Target, a cupin type-2 domain-containing protein from Actinomycetes: MLVTGDSAARHEFGGFEFRPLAVPSTGSTEIALWTVDVPEGGDGTPHSASKEEVFYVLSGSVTIQGQTAGPGDAIVVPPNTELSLTGGPARVVVATSVGITGTLADGRTITPPWSV

Starting antibody Fv: VH: EVQLVQSGAEVKKPGASVKVSCKASGYTFTDSLIHWVRQAPGQGLEWIGGITARSGKIKYRQKFQGRVTMTADTSTSTVYMELSSLRSEDTAVYYCARNEIQEGTDYTFIGFDVWGQGTLVTVSS VL: DVQVTQSPSSLSASVGDRVTITCRSSQSLVWLFGKNRLSWYLHKPGKAPQLLIYEGSNRASGVPDRFSGSGSGTDFTLTISSLQPEDFATYYCMQFYNFIYTFGQGTKVEIK

The two are predicted to dock like this:
Amino acid sequence: MLVTGDSAARHEFGGFEFRPLAVPSTGSTEIALWTVDVPEGGDGTPHSASKEEVFYVLSGSVTIQGQTAGPGDAIVVPPNTELSLTGGPARVVVATSVGITGTLADGRTITPPWSV
Amino acid sequence: EVQLVQSGAEVKKPGASVKVSCKASGYTFTDSLIHWVRQAPGQGLEWIGGITARSGKIKYRQKFQGRVTMTADTSTSTVYMELSSLRSEDTAVYYCARNEIQEGTDYTFIGFDVWGQGTLVTVSS
Amino acid sequence: DVQVTQSPSSLSASVGDRVTITCRSSQSLVWLFGKNRLSWYLHKPGKAPQLLIYEGSNRASGVPDRFSGSGSGTDFTLTISSLQPEDFATYYCMQFYNFIYTFGQGTKVEIK
Repeated sequence: MLVTGDSAARHEFGGFEFRPLAVPSTGSTEIALWTVDVPEGGDGTPHSASKEEVFYVLSGSVTIQGQTAGPGDAIVVPPNTELSLTGGPARVVVATSVGITGTLADGRTITPPWSV
Repeated sequence: EVQLVQSGAEVKKPGASVKVSCKASGYTFTDSLIHWVRQAPGQGLEWIGGITARSGKIKYRQKFQGRVTMTADTSTSTVYMELSSLRSEDTAVYYCARNEIQEGTDYTFIGFDVWGQGTLVTVSS
Repeated sequence: DVQVTQSPSSLSASVGDRVTITCRSSQSLVWLFGKNRLSWYLHKPGKAPQLLIYEGSNRASGVPDRFSGSGSGTDFTLTISSLQPEDFATYYCMQFYNFIYTFGQGTKVEIK
């Protein structure tokens, strides 16, 4: 099923904008994919994810785990490894597995609404 | 019946340290964060920092980084805040406050719903 | 840090008046599921602060119906629909970003 960028749902979290593209609600069963827009001076919430995430930079620059990535770069973050997205402005593709959850700094586990 | 009970007032000289306790009862202590907020005379409320009761993970306002230490003792359901290198401007009422971690798949921020009675710390020559 | 600014700094009003206090954030406080990362507190001299409103508009347990919160994003309002003598107090908004918490400077409400 085609999901166009203009028709994708939009979720704001901590000043960042997430757009799910390939997720269970759009027909994906194994792989999840969304974009995140990182604002200029973005200071993303520290968290860890239950599954591996790949961050592919479409435009701009972003810093993840102390590494600054630009267009065409990819960063792989293993499961249960603390990360945050900082810097921006940037647009980043996130690829991961269906069923991912996040754990926030206060110990709470959430299911990201852009992942389902 | 949820309560936070703090230790009593303290009088300190400049350069000393103070350690204030906050004992929780009436709920599952490890399902919360405990925050410290102070009010100096004539001033507003100022958040100092917070601690996750279960893990002991801390977050401090940058202004207090290096002078404040927060710890949690889950066996006594008690949080401690220690402030060192005291100055006259640290004279304030210090409150502990609870932020409850609610179970569920979505995040709910209730704010600081239960407060201790306050502890006056006076720093004078 | 995200800054929050309350307005006014103080006001005088009579019993029965409608009182409005605003809180403005330097950044949007919209959070997961459309919730707002803002709460309102009442603080009387000699007493601990009391939570009134959380997530911008939800009344905390035991808070009278005359207190209501509204707004979203950067602009929030606390309304007391009919001021009572016991509402003399200083009111604070509080926000958080990345688990750093910031109170507004406070609004002192004095009864004429």

The site comprised strand residues Glu12, Phe13, Leu104, Gly107, Arg108 and Ile110, helical Pro113 and Trp114, and loop residues including Gly14, Thr45, Ala105, Asp106 and Thr111. Target residues carry no prefix here, while antibody residues carry H: (heavy) or L: (light) and are numbered sequentially along each chain. All structures and binding outcomes were predicted by computer, and none was measured.

The first variant, H:I101W/H:T105F/H:Y107W/L:Y97S, put large aromatics into CDR-H3 and removed one from CDR-L3. The starting design had no reliable pose, so its contacts were unknown. Predicted affinity worsened. The variant could not be placed reliably either, and the start remained the running best.

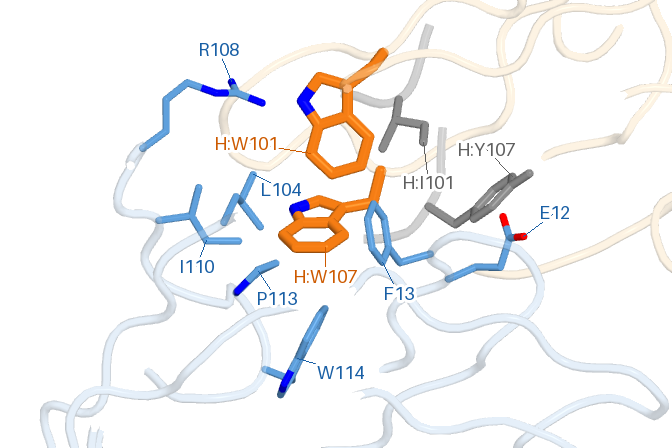
H:Y107W and H:I101W near target Arg108, Ile110 and Trp114, with the old binder laid onto the new pose, old side chains in gray, new ones in orange and target residues in blue. Throughout, dashed lines are the polar contacts of just the one model drawn; only those that persist from model to model count as bonds in the text.

H:Q102E/H:T108Y/L:W31F/L:F96L added an acid and a ring to CDR-H3 and shrank two light-chain aromatics. It seemed to leave computed affinity lower than the start's. No dependable pose emerged to explain why.

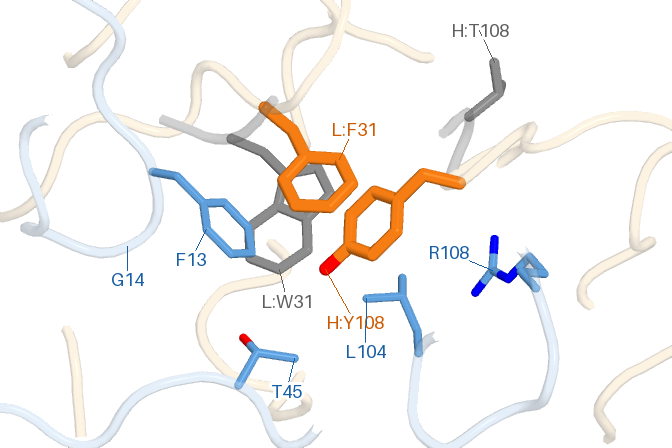
L:W31F and H:T108Y with target Phe13, Gly14, Leu104 and Arg108.

L:V30R replaced a small hydrophobic residue in CDR-L1 with a long, positive one. The model said this weakened the interface. The binding geometry stayed unresolved, and the variant was set aside.

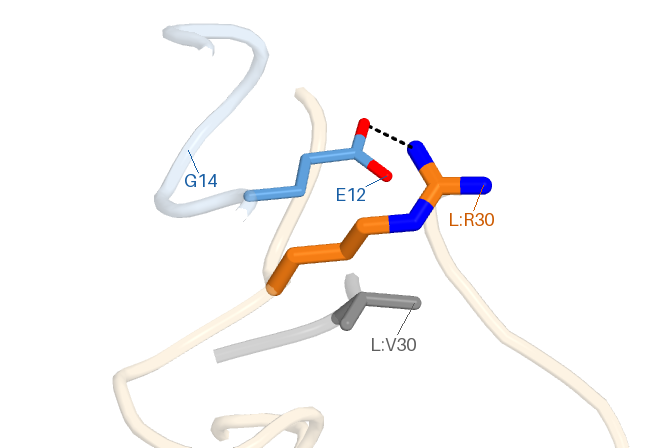
L:V30R with target Glu12 and Gly14.

H:Q102E/H:T108Y/L:L32W/L:N98Q joined the earlier CDR-H3 pair to a bulkier side chain in CDR-L1 and a longer amide in CDR-L3. With these applied, contact with the target was expected to weaken. Again there was no trustworthy pose to interpret.

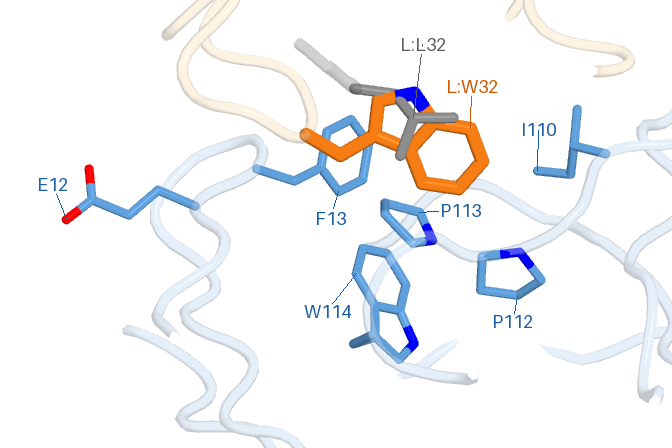
L:L32W with target Phe13, Ile110, Pro113 and Trp114.

H:I101D exchanged a hydrophobic CDR-H3 residue for a short acid. Modelled affinity worsened, with no settled contacts to suggest a cause. The start was still the running best.

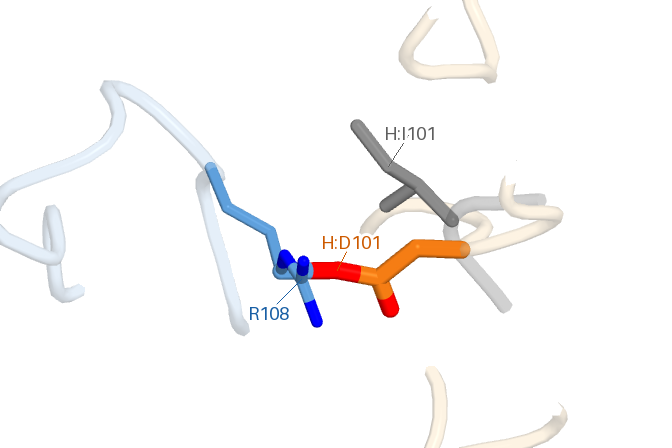
H:I101D near target Arg108, with the old binder laid onto the new pose.

H:K57V/H:N99E/L:V30R/L:L32F altered CDR-H2, CDR-H3 and CDR-L1 together. It appeared to leave predicted affinity higher, and it became the running best. The antibody now had a definite pose: H:Val57 lay against Asp106 and Gly107, H:Glu99 formed a salt bridge with Arg108, and L:Phe32 nestled against Phe13, Pro113 and Trp114. L:Arg30, unfavorable alone, only grazed Glu12. Charge pairing and aromatic packing plausibly helped, but no single mutation could be credited.

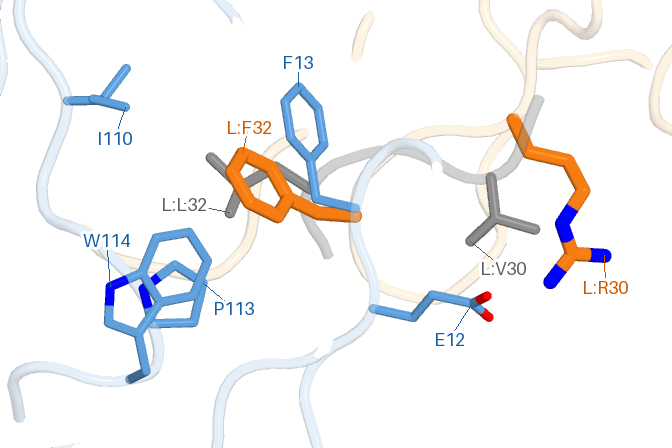
L:L32F and L:V30R with target Glu12, Phe13, Pro113 and Trp114.

H:T52I changed a CDR-H2 threonine that hydrogen-bonded to the Asp106 backbone and rested on Gly107. According to the model, it greatly weakened the interface, and the pose became uncertain. Isoleucine is branched like threonine but has no hydroxyl, so this stretch of target backbone probably needed a polar partner.

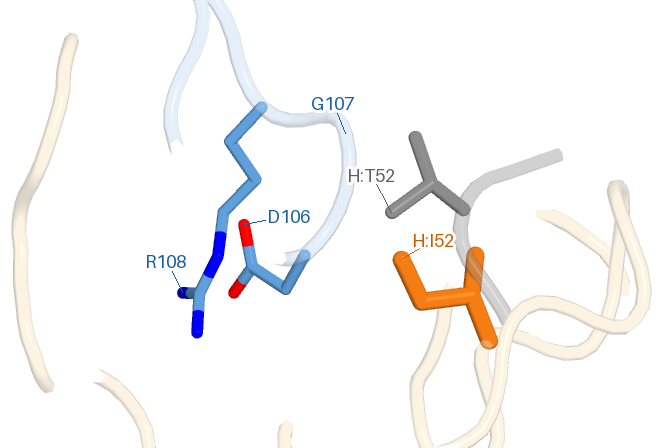
H:T52I with target Asp106, Gly107 and Arg108.

H:S55H enlarged a CDR-H2 serine that only brushed Asp106 and Gly107. Binding was expected to weaken once it was applied, and no clear pose remained. A ring may have been too bulky for this part of the loop.

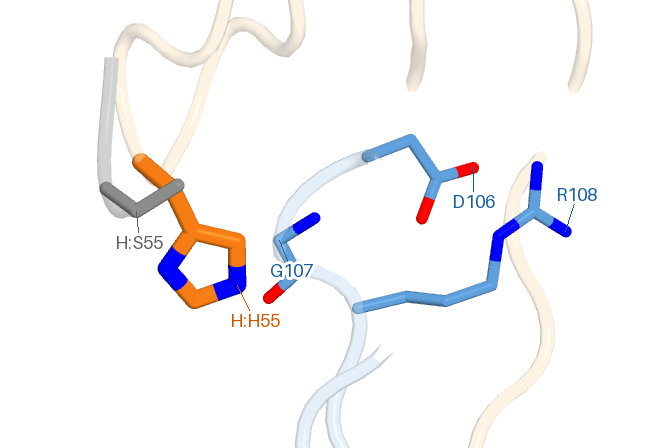
H:S55H with target Asp106, Gly107 and Arg108.

H:S55Q/H:K59Q/L:F32V/L:F96Y changed that serine along with H:Lys59, which lay against Ala105 and Asp106, L:Phe32, which met Phe13, Pro113 and Trp114, and L:Phe96, which skimmed Arg108. Predicted affinity worsened, and the placement was again unreliable. Losing the ring at L:Phe32 was one possible cause among several. The running best stood.

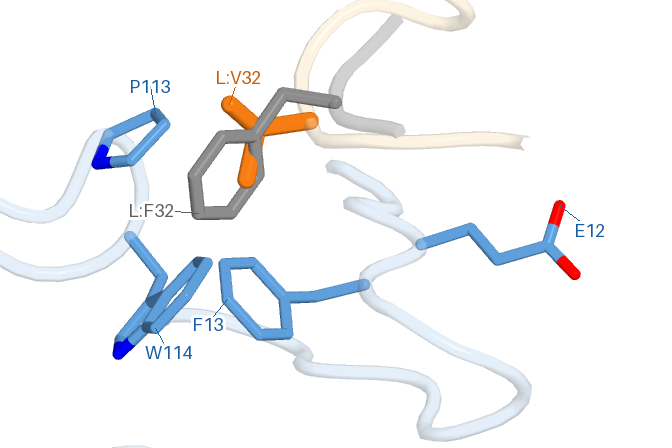
L:F32V with target Phe13, Pro113 and Trp114.

H:T52H returned to the threonine that bonded to the Asp106 backbone and touched Gly107. This seemed to leave computed affinity higher, and it was carried forward. H:His52 packed against Gly107 and Arg108. Elsewhere, H:Glu103 and H:Gly104 gained hydrogen bonds with Thr109, while H:Tyr107 left Ile110 and L:Phe33 left His11. A flat, polar ring may have suited this surface better than isoleucine while reaching farther than threonine.

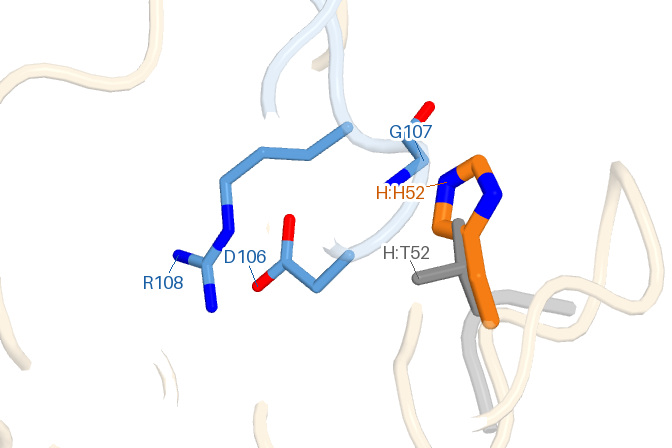
H:T52H with target Asp106, Gly107 and Arg108.

L:R37V replaced a CDR-L1 arginine that had no consistent contact with the target. The model said it greatly strengthened the interface, making this the running best. The valine made no lasting contact either, but the pose shifted. H:Thr105 settled on Thr111 and Pro113, and H:Tyr107 regained Ile110, while H:Ile101 drew back from Arg108 and H:Glu103 lost its bonds to Thr109. The effect was presumably indirect, perhaps because removing a long, charged side chain let nearby loops sit differently.

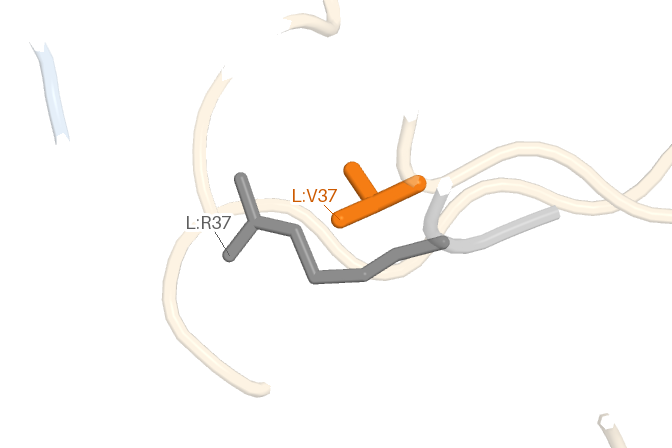
L:R37V, with no target residue near enough to be drawn.

H:V57T/H:T105G/L:F32L/L:G34D altered residues across the interface. H:Val57 had touched Asp106 and Gly107, H:Thr105 had touched Thr111 and Pro113, and L:Phe32 by now lay on Phe13 and Arg108. L:Gly34 had shared a backbone hydrogen bond with Glu12. With these applied, binding was expected to weaken, and the set was dropped. H:Thr57 kept the valine's partners, but H:Gly105 made only glancing contact and L:Leu32 retained just Phe13. L:Asp34 sat close to Glu12, whose salt bridge with L:Arg30 disappeared. Repulsion between the acids and thinner packing could both have contributed.

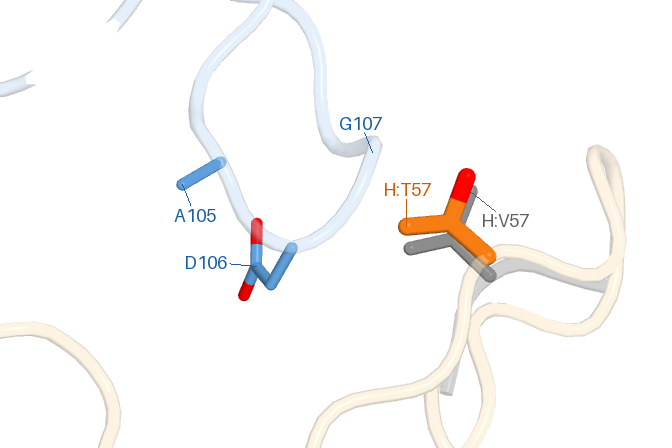
H:V57T with target Ala105, Asp106 and Gly107.

H:G104E/H:Y107G/L:G34A/L:F99Y came next. H:Gly104 had grazed Thr111, and H:Tyr107 had packed against Ile110 while bonding to the Thr111 backbone. L:Gly34 had bonded to Glu12, and L:Phe99 had covered Leu104, Ala105 and Asp106. Modelled affinity worsened. H:Glu104 and L:Ala34 preserved the old contacts and L:Tyr99 added Thr45, but H:Gly107 no longer engaged the target. Losing that tyrosine was a likely cost, though it was not tested alone.

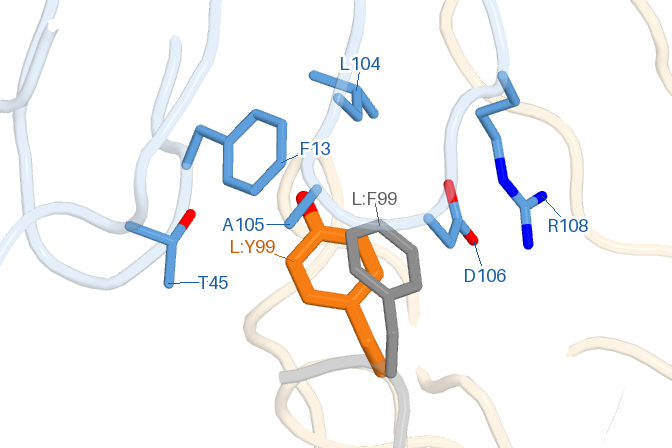
L:F99Y with target Thr45, Leu104, Ala105 and Asp106.

H:S55G removed a side chain from a residue that now just brushed Gly107. It appeared to leave predicted affinity far lower. The glycine made no stable contact, H:His52 lost its hydrogen bond to the Gly107 backbone and its packing on Arg108, and H:Lys59 left Asp106. New light-chain contacts with Thr45, Leu104 and Ile110 did not compensate. Since larger residues had also fared poorly here, serine may have been small enough to fit while holding CDR-H2 in shape better than flexible glycine.

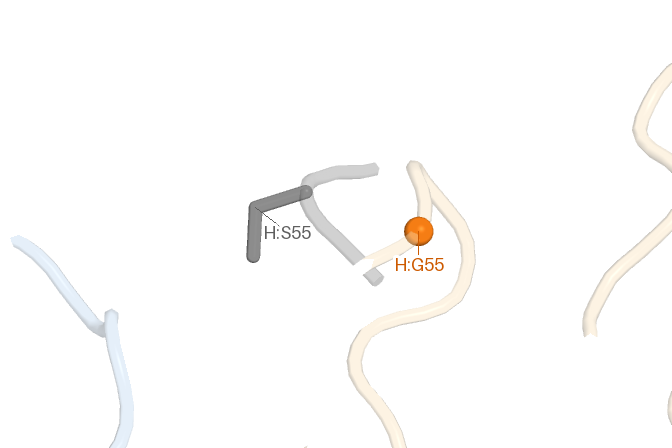
H:S55G, with the old binder laid onto the new pose and no target residue near enough to be drawn.

H:I101L/H:Y107L/L:F32E/L:F99I changed an isoleucine that skimmed Arg108 and replaced three aromatics: H:Tyr107 on Ile110 and Thr111, L:Phe32 on Phe13 and Arg108, and L:Phe99 on Leu104 through Asp106. The model indicated a much weaker interface. H:Leu101 packed against Arg108, but H:Leu107 lacked the Thr111 bond, L:Glu32 kept only Phe13, and L:Ile99 no longer reached Leu104. The CDR-L1 backbone bonds to Glu12 and Gly14 also vanished. Lost ring surface and an acid beside a hydrophobic patch probably shared the blame.

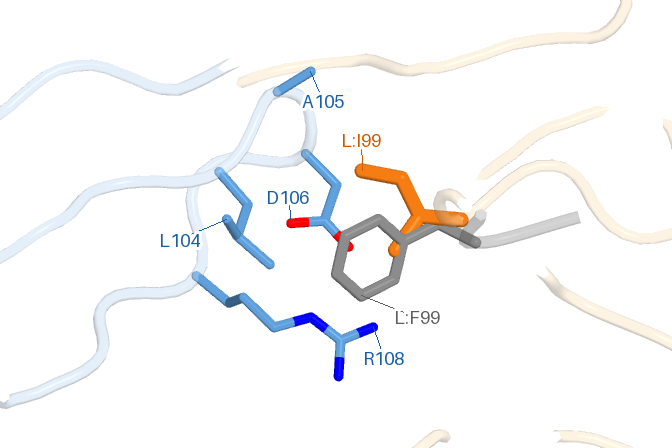
L:F99I with target Leu104, Ala105, Asp106 and Arg108.

L:F33P replaced a CDR-L1 ring seated among Phe13, Ile110, Pro113 and Trp114. Contact with the target was expected to weaken sharply. Proline scarcely reached Phe13, and although L:Phe32 picked up Ile110 and Trp114, L:Arg30 lost its salt bridge to Glu12 and L:Trp31 lost its hold on Gly14. Proline likely both removed hydrophobic packing and distorted the loop.

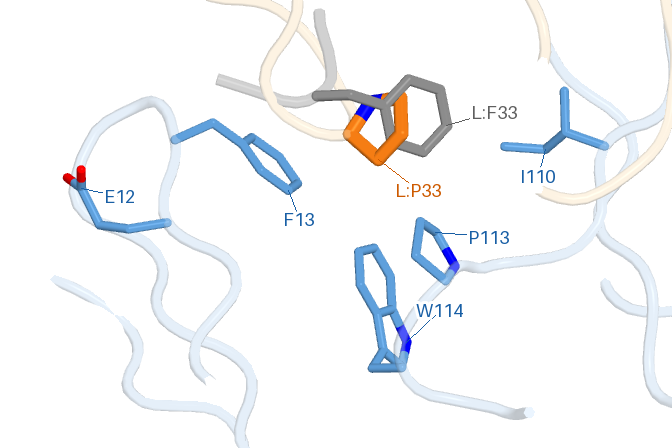
L:F33P with target Phe13, Ile110, Pro113 and Trp114.

H:H52W enlarged the histidine that bonded to the Gly107 backbone and lay against Gly107 and Arg108. Computed affinity worsened greatly. Tryptophan touched Asp106, Gly107 and Arg108 but made no such bond. Despite some new contacts elsewhere, H:Val57 lost Gly107, H:Lys59 lost Asp106 and H:Thr105 lost Pro113. Taken with the isoleucine result, this suggested that the position needed a modestly sized side chain able to hydrogen-bond to the target backbone.

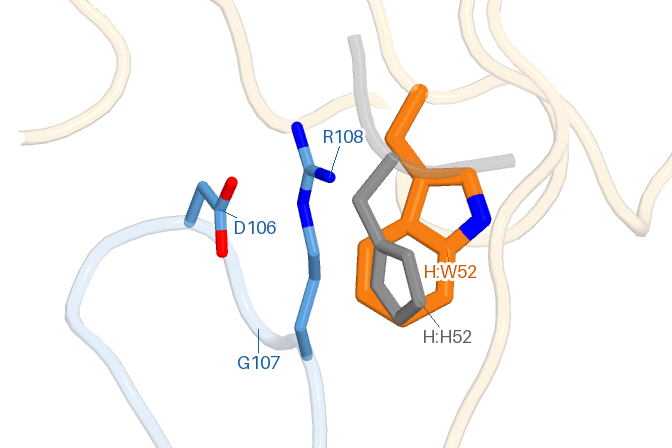
H:H52W with target Asp106, Gly107 and Arg108.

The best design overall carried H:T52H/H:K57V/H:N99E/L:V30R/L:L32F/L:R37V. It had a confidently modelled interface and was predicted to bind far better than the start.

Final design: VH: EVQLVQSGAEVKKPGASVKVSCKASGYTFTDSLIHWVRQAPGQGLEWIGGIHARSGVIKYRQKFQGRVTMTADTSTSTVYMELSSLRSEDTAVYYCAREEIQEGTDYTFIGFDVWGQGTLVTVSS VL: DVQVTQSPSSLSASVGDRVTITCRSSQSLRWFFGKNVLSWYLHKPGKAPQLLIYEGSNRASGVPDRFSGSGSGTDFTLTISSLQPEDFATYYCMQFYNFIYTFGQGTKVEIK

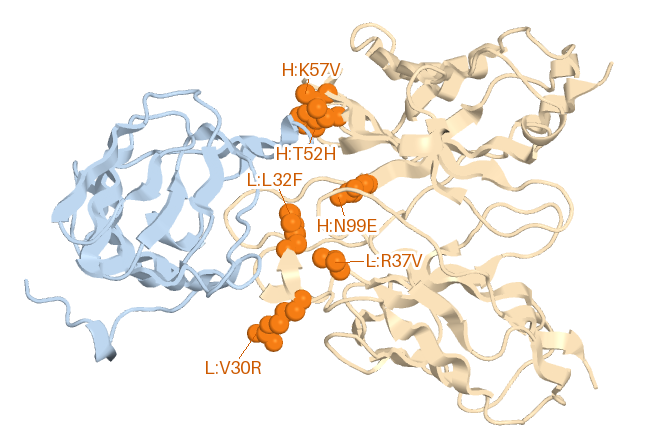
The whole final complex, with the target in pale blue, the binder in pale orange and the side chains that differ from the start as orange spheres.

The predictions favored an aromatic CDR-L1 against the target's hydrophobic patch, with L:Phe33 among Phe13, Ile110, Pro113 and Trp114, and L:Trp31 and L:Phe32 also on Phe13. Backbone bonds from L:Trp31 to Gly14 and from L:Gly34 to Glu12 accompanied that packing. H:Thr105 and H:Tyr107 covered Ile110, Thr111 and Pro113, and L:Phe99 covered Leu104 through Asp106. The favored design also paired opposite charges, H:Glu99 with Arg108 and L:Arg30 with Glu12, although neither was shown to help alone. Around Asp106 to Arg108, the predictions preferred a compact, hydrogen-bonding ring at H:His52, with H:Leu33, H:Val57 and H:Lys59 packing alongside. Two residues with little or no contact mattered too: small, polar H:Ser55 and small, uncharged L:Val37.

The predictions disfavored isoleucine or tryptophan in place of H:His52, glycine or histidine in place of H:Ser55, and proline in place of L:Phe33. On the weaker evidence of combined mutations, they also argued against stripping aromatic rings from the interface or placing an acid beside Glu12.